# Fitting an antibody to the helices and loops of a bromodomain

How do you grip a surface where greasy side chains sit among charged ones? Covering a hydrophobic group can pay well, but burying a charge without a partner is costly. That is the problem posed by this site on a bromodomain-containing protein from Digenea, and the binder is an antibody Fv. Every structure and outcome here comes from computation, with nothing measured.

The target sequence: MEPVWIQEAKQLAEKIRPILNALRSHILAGPFQKPVTVDEAPDYYDIIVFPIDLSTMWERLKSNYYVTKSLFIADMMRMFHNCRTYNQQDSYLYRSANTLERYFINKMKEADLWP

The starting antibody: VH: QVQLVQSGAEVKKPGSSVKVSCKASGGTSDIYLISWVRQAPGQGLEWMGWILIGEGATNYAQKFQGRVIITADESSNTAYMELNSLKSEDTAVYYCAKYEKEYDEDEDRYFYIHAAIWGQGTMVTVSS VL: DIVLTQTPLSLPVSLGDQASISCRSSQSLLDSDGNTDLHWYLQKPGQSPKLLIYKVSNRFSGVPDRFSGSGSGTDFTLKISRVEAEDLGVYFCSQTRYNLITTFGAGTKLELK

Modelled complex:
Amino acid sequence: MEPVWIQEAKQLAEKIRPILNALRSHILAGPFQKPVTVDEAPDYYDIIVFPIDLSTMWERLKSNYYVTKSLFIADMMRMFHNCRTYNQQDSYLYRSANTLERYFINKMKEADLWP
Amino acid sequence: QVQLVQSGAEVKKPGSSVKVSCKASGGTSDIYLISWVRQAPGQGLEWMGWILIGEGATNYAQKFQGRVIITADESSNTAYMELNSLKSEDTAVYYCAKYEKEYDEDEDRYFYIHAAIWGQGTMVTVSS
Amino acid sequence: DIVLTQTPLSLPVSLGDQASISCRSSQSLLDSDGNTDLHWYLQKPGQSPKLLIYKVSNRFSGVPDRFSGSGSGTDFTLKISRVEAEDLGVYFCSQTRYNLITTFGAGTKLELK
């Protein structure tokens, strides 16, 4: 019989999984799917100290890293913050981050996970 | 099966505006993308912009920035493209197109294929 | 802005010929996932465009196997192994590399000699 805290983490993962999949499947999610490569942005890791992407979050979910909703929210919000830090305010990537963030928050609210 | 039905042909004077509708029927999801593309007589295809219905996000081609407004009515599954300050060179057939998505079993997610479903086109003629 | 240059602009053929249409991009269309967002459409006279090939080489549902797409990076080719009458029309390449912000090539008219 598993400890209660393991059962609760598994229940949370079942709620997070469809939300993370909704983000991974979003039409604007392309730039966020994988870690940014040096070829794409040679100075990226000079500016972004704590990178994160949707594929890394997916692996974290599968490895039961998200034992609280706060860990999941922190990773997702950091992804959008990193994008807005690296890209100019009037760029399509900056606007994509804003749209995806709004989408994410709405999905979290629908699941009673926000804030 | 999804179908896109556009509003009828229009004749407009220079300096006026036109608003073309594109109604999706046949079981759309709550979030989907409608792209607008025009074609002047005897010419190629020219992308104008898209709207992400359900989210309201838009992107416009730079050529049309400031003259085109793409909107949607989610309750009726209808997208609209409004083009302002019309000129004779805006005479064209205006198409809407919907993006389709497919499930990727290896990535356990959906991805979008390009515009697989097109409306019938709307002829807009701009003449004095 | 990503510019797509198609060659030739007009391709006269006889029925049964092989046909080859080139599309060249001003910058690489390869994304970080290894996908390449280059697509091909056919527009027959009086009709809306129809999707033929998506992501370089994938035939859309119902497209005959005489159509094939190839290429990588900036150089792409559509081939028709045996041209039939229903293949006549204008072929466009298109790219959607950055979140479906789209450009089209100028088109290649496939027509009888």

Numbering runs sequentially along each chain. H: and L: mark the antibody's heavy and light chains, and unprefixed residues belong to the target. Each design mutates the parent, meaning the best design so far.

## The third heavy-chain loop

What does mutating H:lysine 101 to arginine do to target engagement? It probably strengthens it, and this design becomes the parent. Neither side chain holds a steady contact with the target from this spot in CDR-H3, and H:Ile31 actually loses its packing against Tyr103. The contacts leave the gain unexplained.

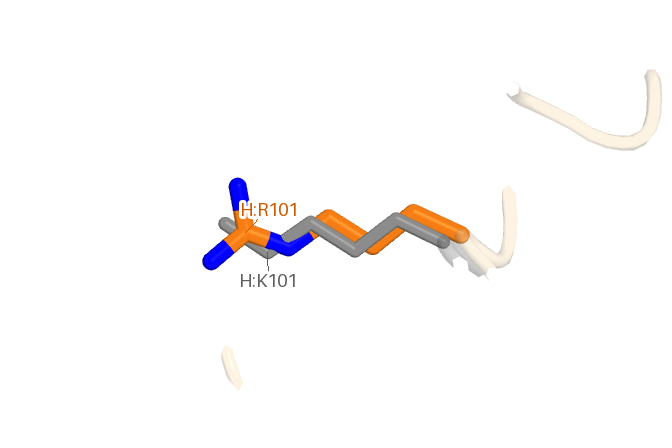
H:Lys101 to arginine, with the old side chain gray and the new one orange; target residues, blue in these close-ups, are too distant to appear. Here and below, any dashes link polar atoms that lie close in one sampled model; only those that persist from model to model count as bonds in the text.

How does H:tyrosine 99 to serine affect recognition? Predicted recognition improves, and the serine is kept. The tyrosine rests against Ile27, in a target loop, whereas serine only grazes it. H:Tyr112 loses its contacts with Ser25 and His26, and H:Arg109 leaves Gln33, but the backbone of H:Asp108 gains a hydrogen bond to Asn21. Perhaps removing the bulky ring lets CDR-H3 settle more comfortably.

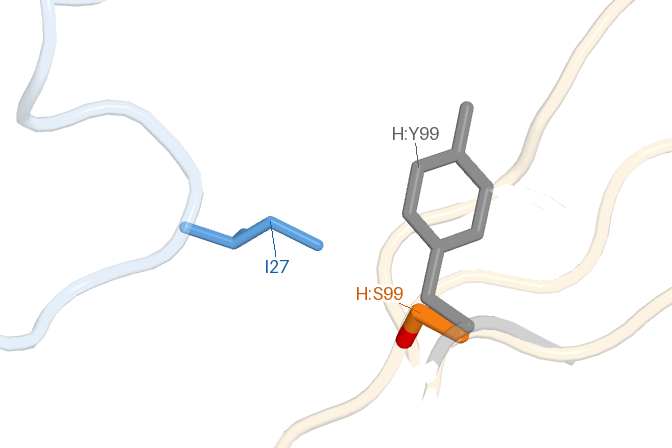
H:Tyr99 to serine, beside Ile27.

## CDR-H2 and the light-chain loops

Is a design pairing H:leucine 52 to arginine with H:aspartate 108 to glutamate expected to keep, gain or lose binding? It is likely to lose a great deal, so the parent stays. In the parent, H:Leu52 of CDR-H2 covers Ile27 and Leu28, while H:Asp108 forms a salt bridge with Arg17 and bonds through its backbone to Asn21 and Arg24. The variant cannot be placed reliably on the target. A charge against hydrophobic side chains is a plausible cause, though the longer glutamate could also contribute.

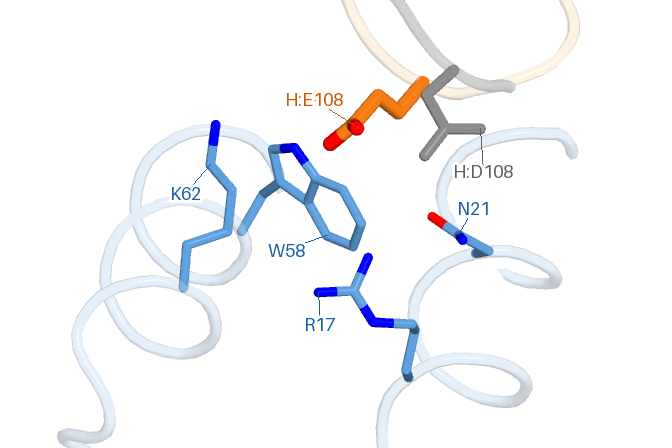
H:Asp108 to glutamate, with Arg17, Asn21, Trp58 and Lys62.

Does L:arginine 97 to lysine strengthen or weaken binding? Neither: predicted binding stays about the same, and the parent is retained. This CDR-L3 arginine only brushes Glu40, and lysine keeps the charge but makes no lasting contact. L:Asn99 picks up hydrogen bonds to Ser96 and the Tyr92 backbone, with no clear benefit.

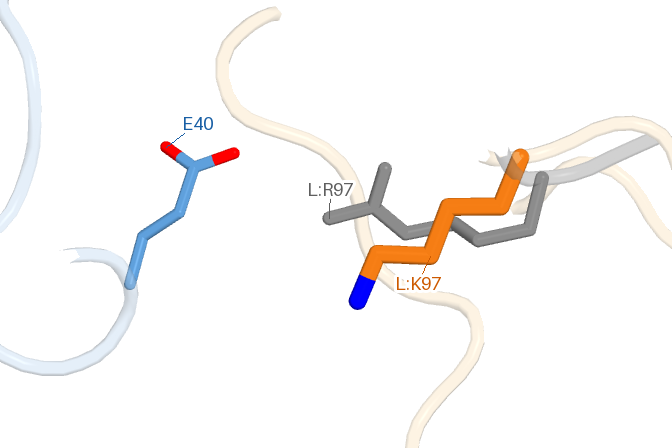
L:Arg97 to lysine, near Glu40.

What follows from combining H:leucine 33 to tyrosine, H:leucine 52 to arginine and L:aspartate 33 to isoleucine? Engagement is predicted to be far weaker, and the design is dropped. Both parental leucines lean on Ile27, while L:Asp33 in CDR-L1 lies against Gln33 and bonds through its backbone to Lys34. Again, no trustworthy binding pose emerges. H:Arg52 is common to both such designs, which makes it a suspect, but it is never tested alone.

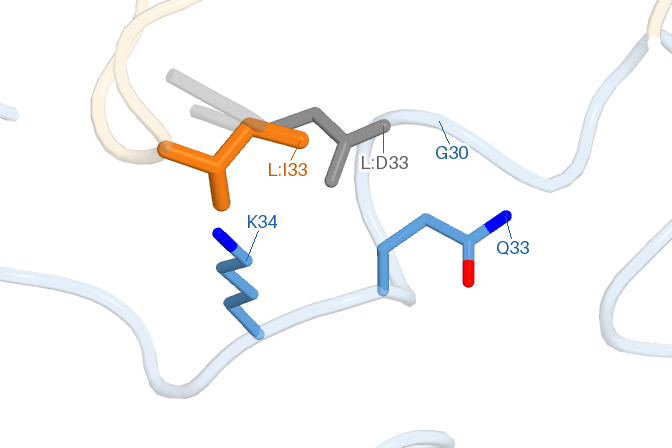
L:Asp33 to isoleucine, with the variant laid onto the parent's pose beside Gly30, Gln33 and Lys34.

How well is the target recognised after L:aspartate 33 to serine? Modelled recognition looks essentially the same, so aspartate stays. Serine swaps the Gln33 and Lys34 contacts for a hydrogen bond to the Pro31 backbone. Elsewhere, H:Arg109 reaches Gln33, L:Leu30 meets Glu40 and L:Asn99 bonds to the Tyr92 backbone, while H:Glu55 leaves Thr99. A negative charge seems dispensable here.

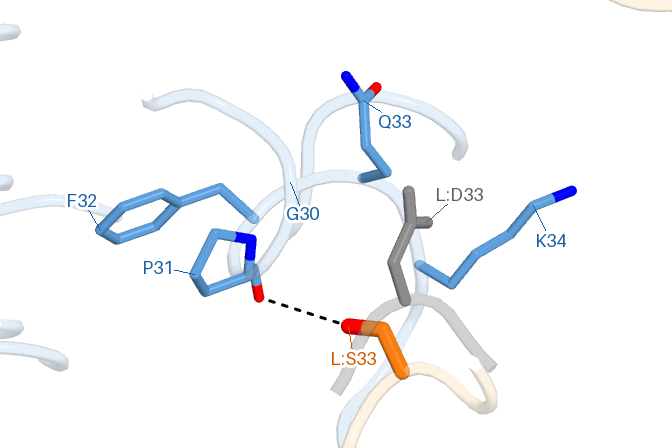
L:Asp33 to serine, with the parent laid onto the new pose beside target residues Gly30 through Lys34.

Would L:arginine 97 to isoleucine keep, gain or lose binding? It is predicted to keep it, and the parent is unchanged. Isoleucine gives up both the charge and the faint touch on Glu40. With lysine and isoleucine both tolerated, this position appears to contribute little.

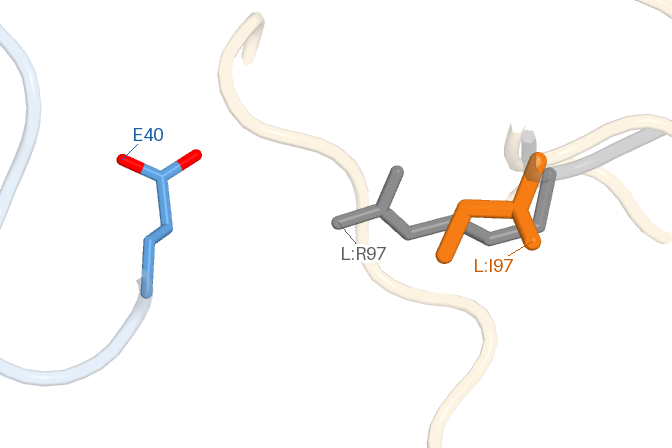
L:Arg97 to isoleucine, near Glu40.

Is H:leucine 52 to asparagine predicted to strengthen or weaken binding? It is predicted to weaken it, so leucine remains. Leucine fits against Ile27 and Leu28, but asparagine merely skims them and His26, and H:Trp50 also loses contact with Leu28. Since asparagine is similar in size but polar, this single mutation suggests that the patch needs a hydrophobic partner. That reading also fits the arginine designs.

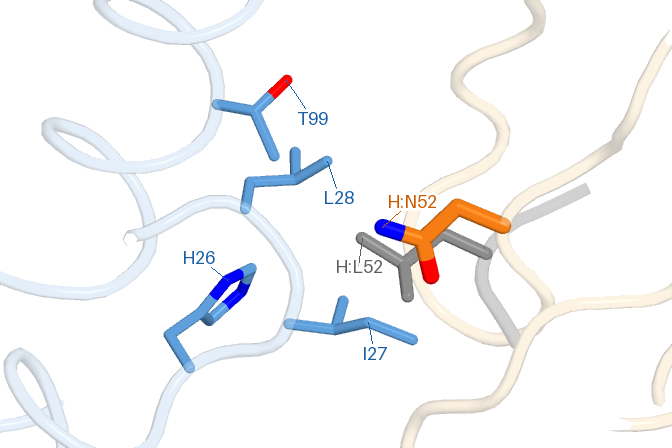
H:Leu52 to asparagine, with His26, Ile27, Leu28 and Thr99.

## The helix faces and the Ile27 patch

What happens to engagement with H:alanine 57 to valine and H:aspartate 108 to proline? It is probably stronger, and both mutations pass into the new parent. Alanine scarcely reaches Thr99 on a target helix, and the branched valine closes that gap in CDR-H2. Proline gives up the Arg17 salt bridge and the Asn21 bond, but keeps the backbone bond to Arg24 and settles against Trp58. H:Tyr112 regains its bond to the Ser25 backbone, though H:Trp50 slips off Leu28. Better packing may outweigh the lost contacts, but neither mutation can be credited separately.

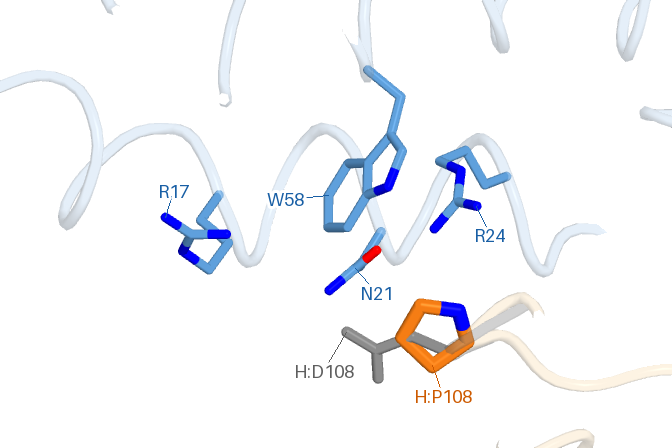
H:Asp108 to proline, with Arg17, Asn21, Arg24 and Trp58.

How does recognition respond to H:isoleucine 31 to glycine together with H:leucine 33 to histidine? In the prediction it suffers badly, and neither is kept. These CDR-H1 residues pack against Tyr103 and Ile27 respectively in the parent, while their replacements make only glancing contact with Ile27. H:Glu107 also loses its hold on Arg24, and H:Pro108 leaves Trp58. A new salt bridge from H:Glu55 to Arg102 apparently cannot make up for the lost packing and bonds.

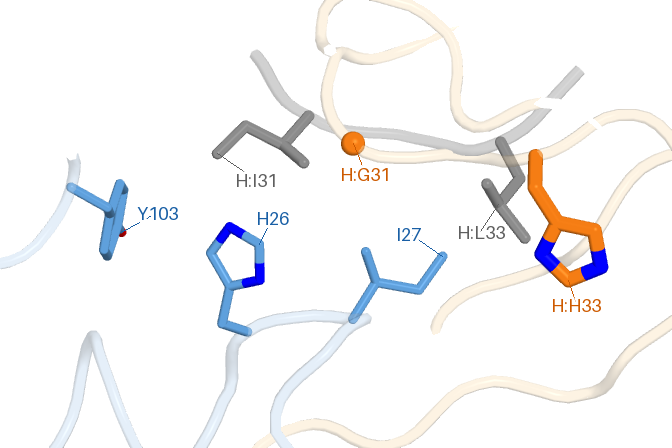
H:Ile31 to glycine and H:Leu33 to histidine, with His26, Ile27 and Tyr103.

Should H:threonine 58 to proline plus L:serine 32 to alanine keep, gain or lose binding? A large loss is expected, so the parent stands. The H:Thr58 backbone hydrogen-bonds to Arg95, and the L:Ser32 side chain to Glu40. Both bonds vanish, as does the packing on Thr99 and Trp58. Proline lacks a backbone NH and may bend CDR-H2, while alanine has no hydroxyl to offer, so either could be responsible.

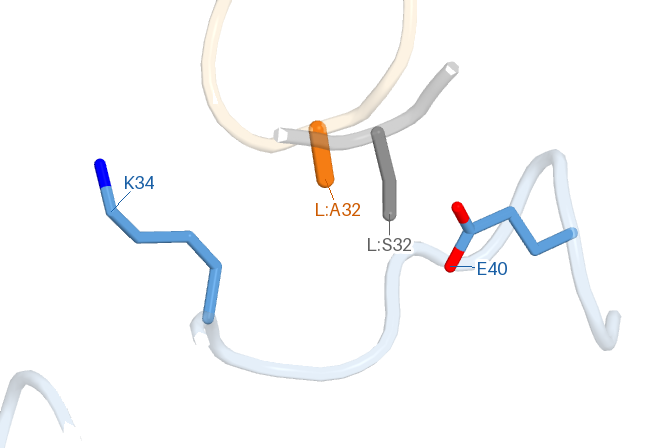
L:Ser32 to alanine, beside Lys34 and Glu40.

## The polar rim and the Arg24 helix

Do H:isoleucine 31 to leucine and L:aspartate 33 to asparagine strengthen or weaken binding? They are predicted to weaken it, and both are discarded. Leucine fails to maintain isoleucine's contact with Tyr103. Asparagine trades Gln33 packing and a Lys34 salt bridge for packing and hydrogen bonds at Pro31 and Lys34. H:Tyr32 now reaches Ile27 and H:Trp50 moves from Tyr92 to Leu28, but H:Leu52 comes away from Ile27 and Leu28. That rearrangement may explain the decline, whichever mutation drives it.

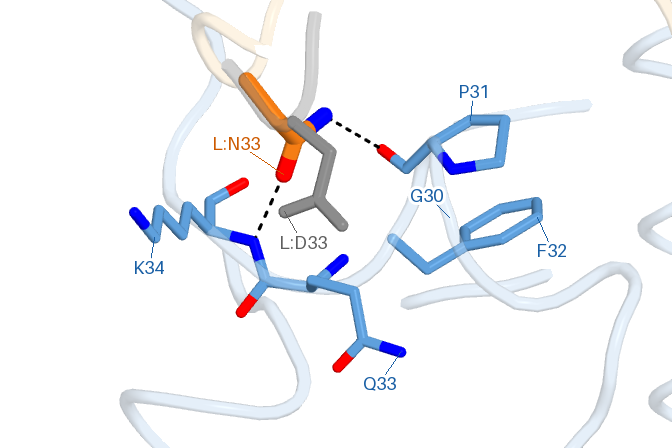
L:Asp33 to asparagine, with the parent laid onto the new pose beside target residues Gly30 through Lys34.

What is the consequence of H:valine 57 to aspartate, H:arginine 109 to histidine and L:serine 32 to glutamate? Engagement is probably much weaker, and the parent is kept. Aspartate still packs on Thr99 and even adds a hydrogen bond. Arginine lies against Gln33 and, despite the like charge, Arg24, whereas histidine hardly reaches Arg24. Glutamate replaces serine's hydrogen bond to Glu40 with a nearby negative charge. Repulsion and looser CDR-H3 contacts at Arg24 and Trp58 could both contribute.

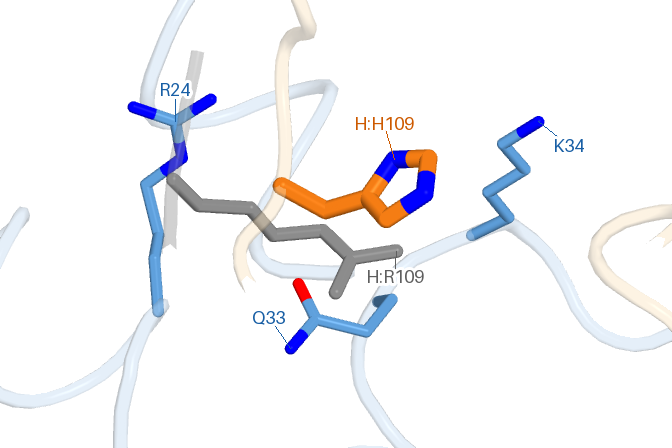
H:Arg109 to histidine, with the parent laid onto the new pose beside Arg24, Gln33 and Lys34.

How do H:proline 108 to aspartate, H:phenylalanine 111 to tyrosine and H:tyrosine 112 to asparagine affect recognition? Computed recognition improves, and all three are adopted. Aspartate preserves the Arg24 backbone bond and Trp58 packing, and neither ring at H:111 contacts the target steadily. The smaller asparagine does tyrosine's job, bonding to the Ser25 backbone and resting on Ile27. L:Tyr98 gains packing on Pro31, while the H:Glu107 salt bridge to Arg24, the H:Arg109 contact with Gln33 and the L:Ser32 bond to Glu40 disappear. These shifts offer no clear reason for the gain.

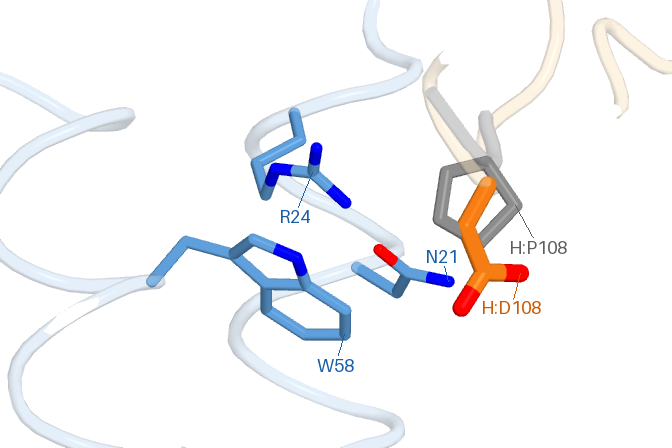
H:Pro108 to aspartate, with Asn21, Arg24 and Trp58.

## What this target wants

That last design is the best overall, with a confidently modelled interface and far better predicted binding than the start. It carries H:Val57, H:Ser99, H:Arg101, H:Tyr111 and H:Asn112, with H:Asp108 restored.

Its sequence: VH: QVQLVQSGAEVKKPGSSVKVSCKASGGTSDIYLISWVRQAPGQGLEWMGWILIGEGVTNYAQKFQGRVIITADESSNTAYMELNSLKSEDTAVYYCAKSEREYDEDEDRYYNIHAAIWGQGTMVTVSS VL: DIVLTQTPLSLPVSLGDQASISCRSSQSLLDSDGNTDLHWYLQKPGQSPKLLIYKVSNRFSGVPDRFSGSGSGTDFTLKISRVEAEDLGVYFCSQTRYNLITTFGAGTKLELK

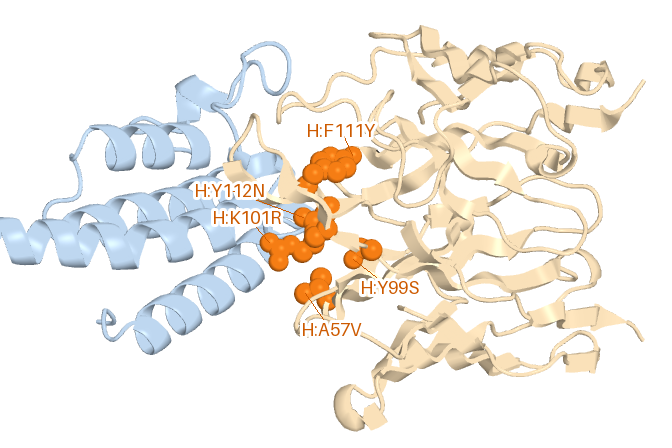
The final complex, with the target pale blue, the binder pale orange and side chains that differ from the start shown as orange spheres.

The predictions favor hydrophobic cover for Ile27 and Leu28, supplied by H:Leu52 with help from H:Leu33, and a small serine nearby at H:99. Along the neighbouring helix, they favor keeping H:Ile31 against Tyr103, H:Val57 against Thr99 and H:Trp50 against Tyr92.

CDR-H3 holds Arg24 and Ser25 largely through backbone hydrogen bonds from H:Glu107, H:Asp108 and H:Tyr110. Aspartate or proline suits H:108, and tyrosine or asparagine can bond to Ser25 from H:112. The light chain adds packing through L:Tyr98 and L:Asn99, while L:97 tolerates varied side chains and L:33 accepts serine.

The clearest thing to avoid is a polar side chain at H:52. On evidence from combined mutations only, the predictions also discourage stripping hydrophobic groups from CDR-H1, putting proline at H:58 and placing an acid opposite Glu40.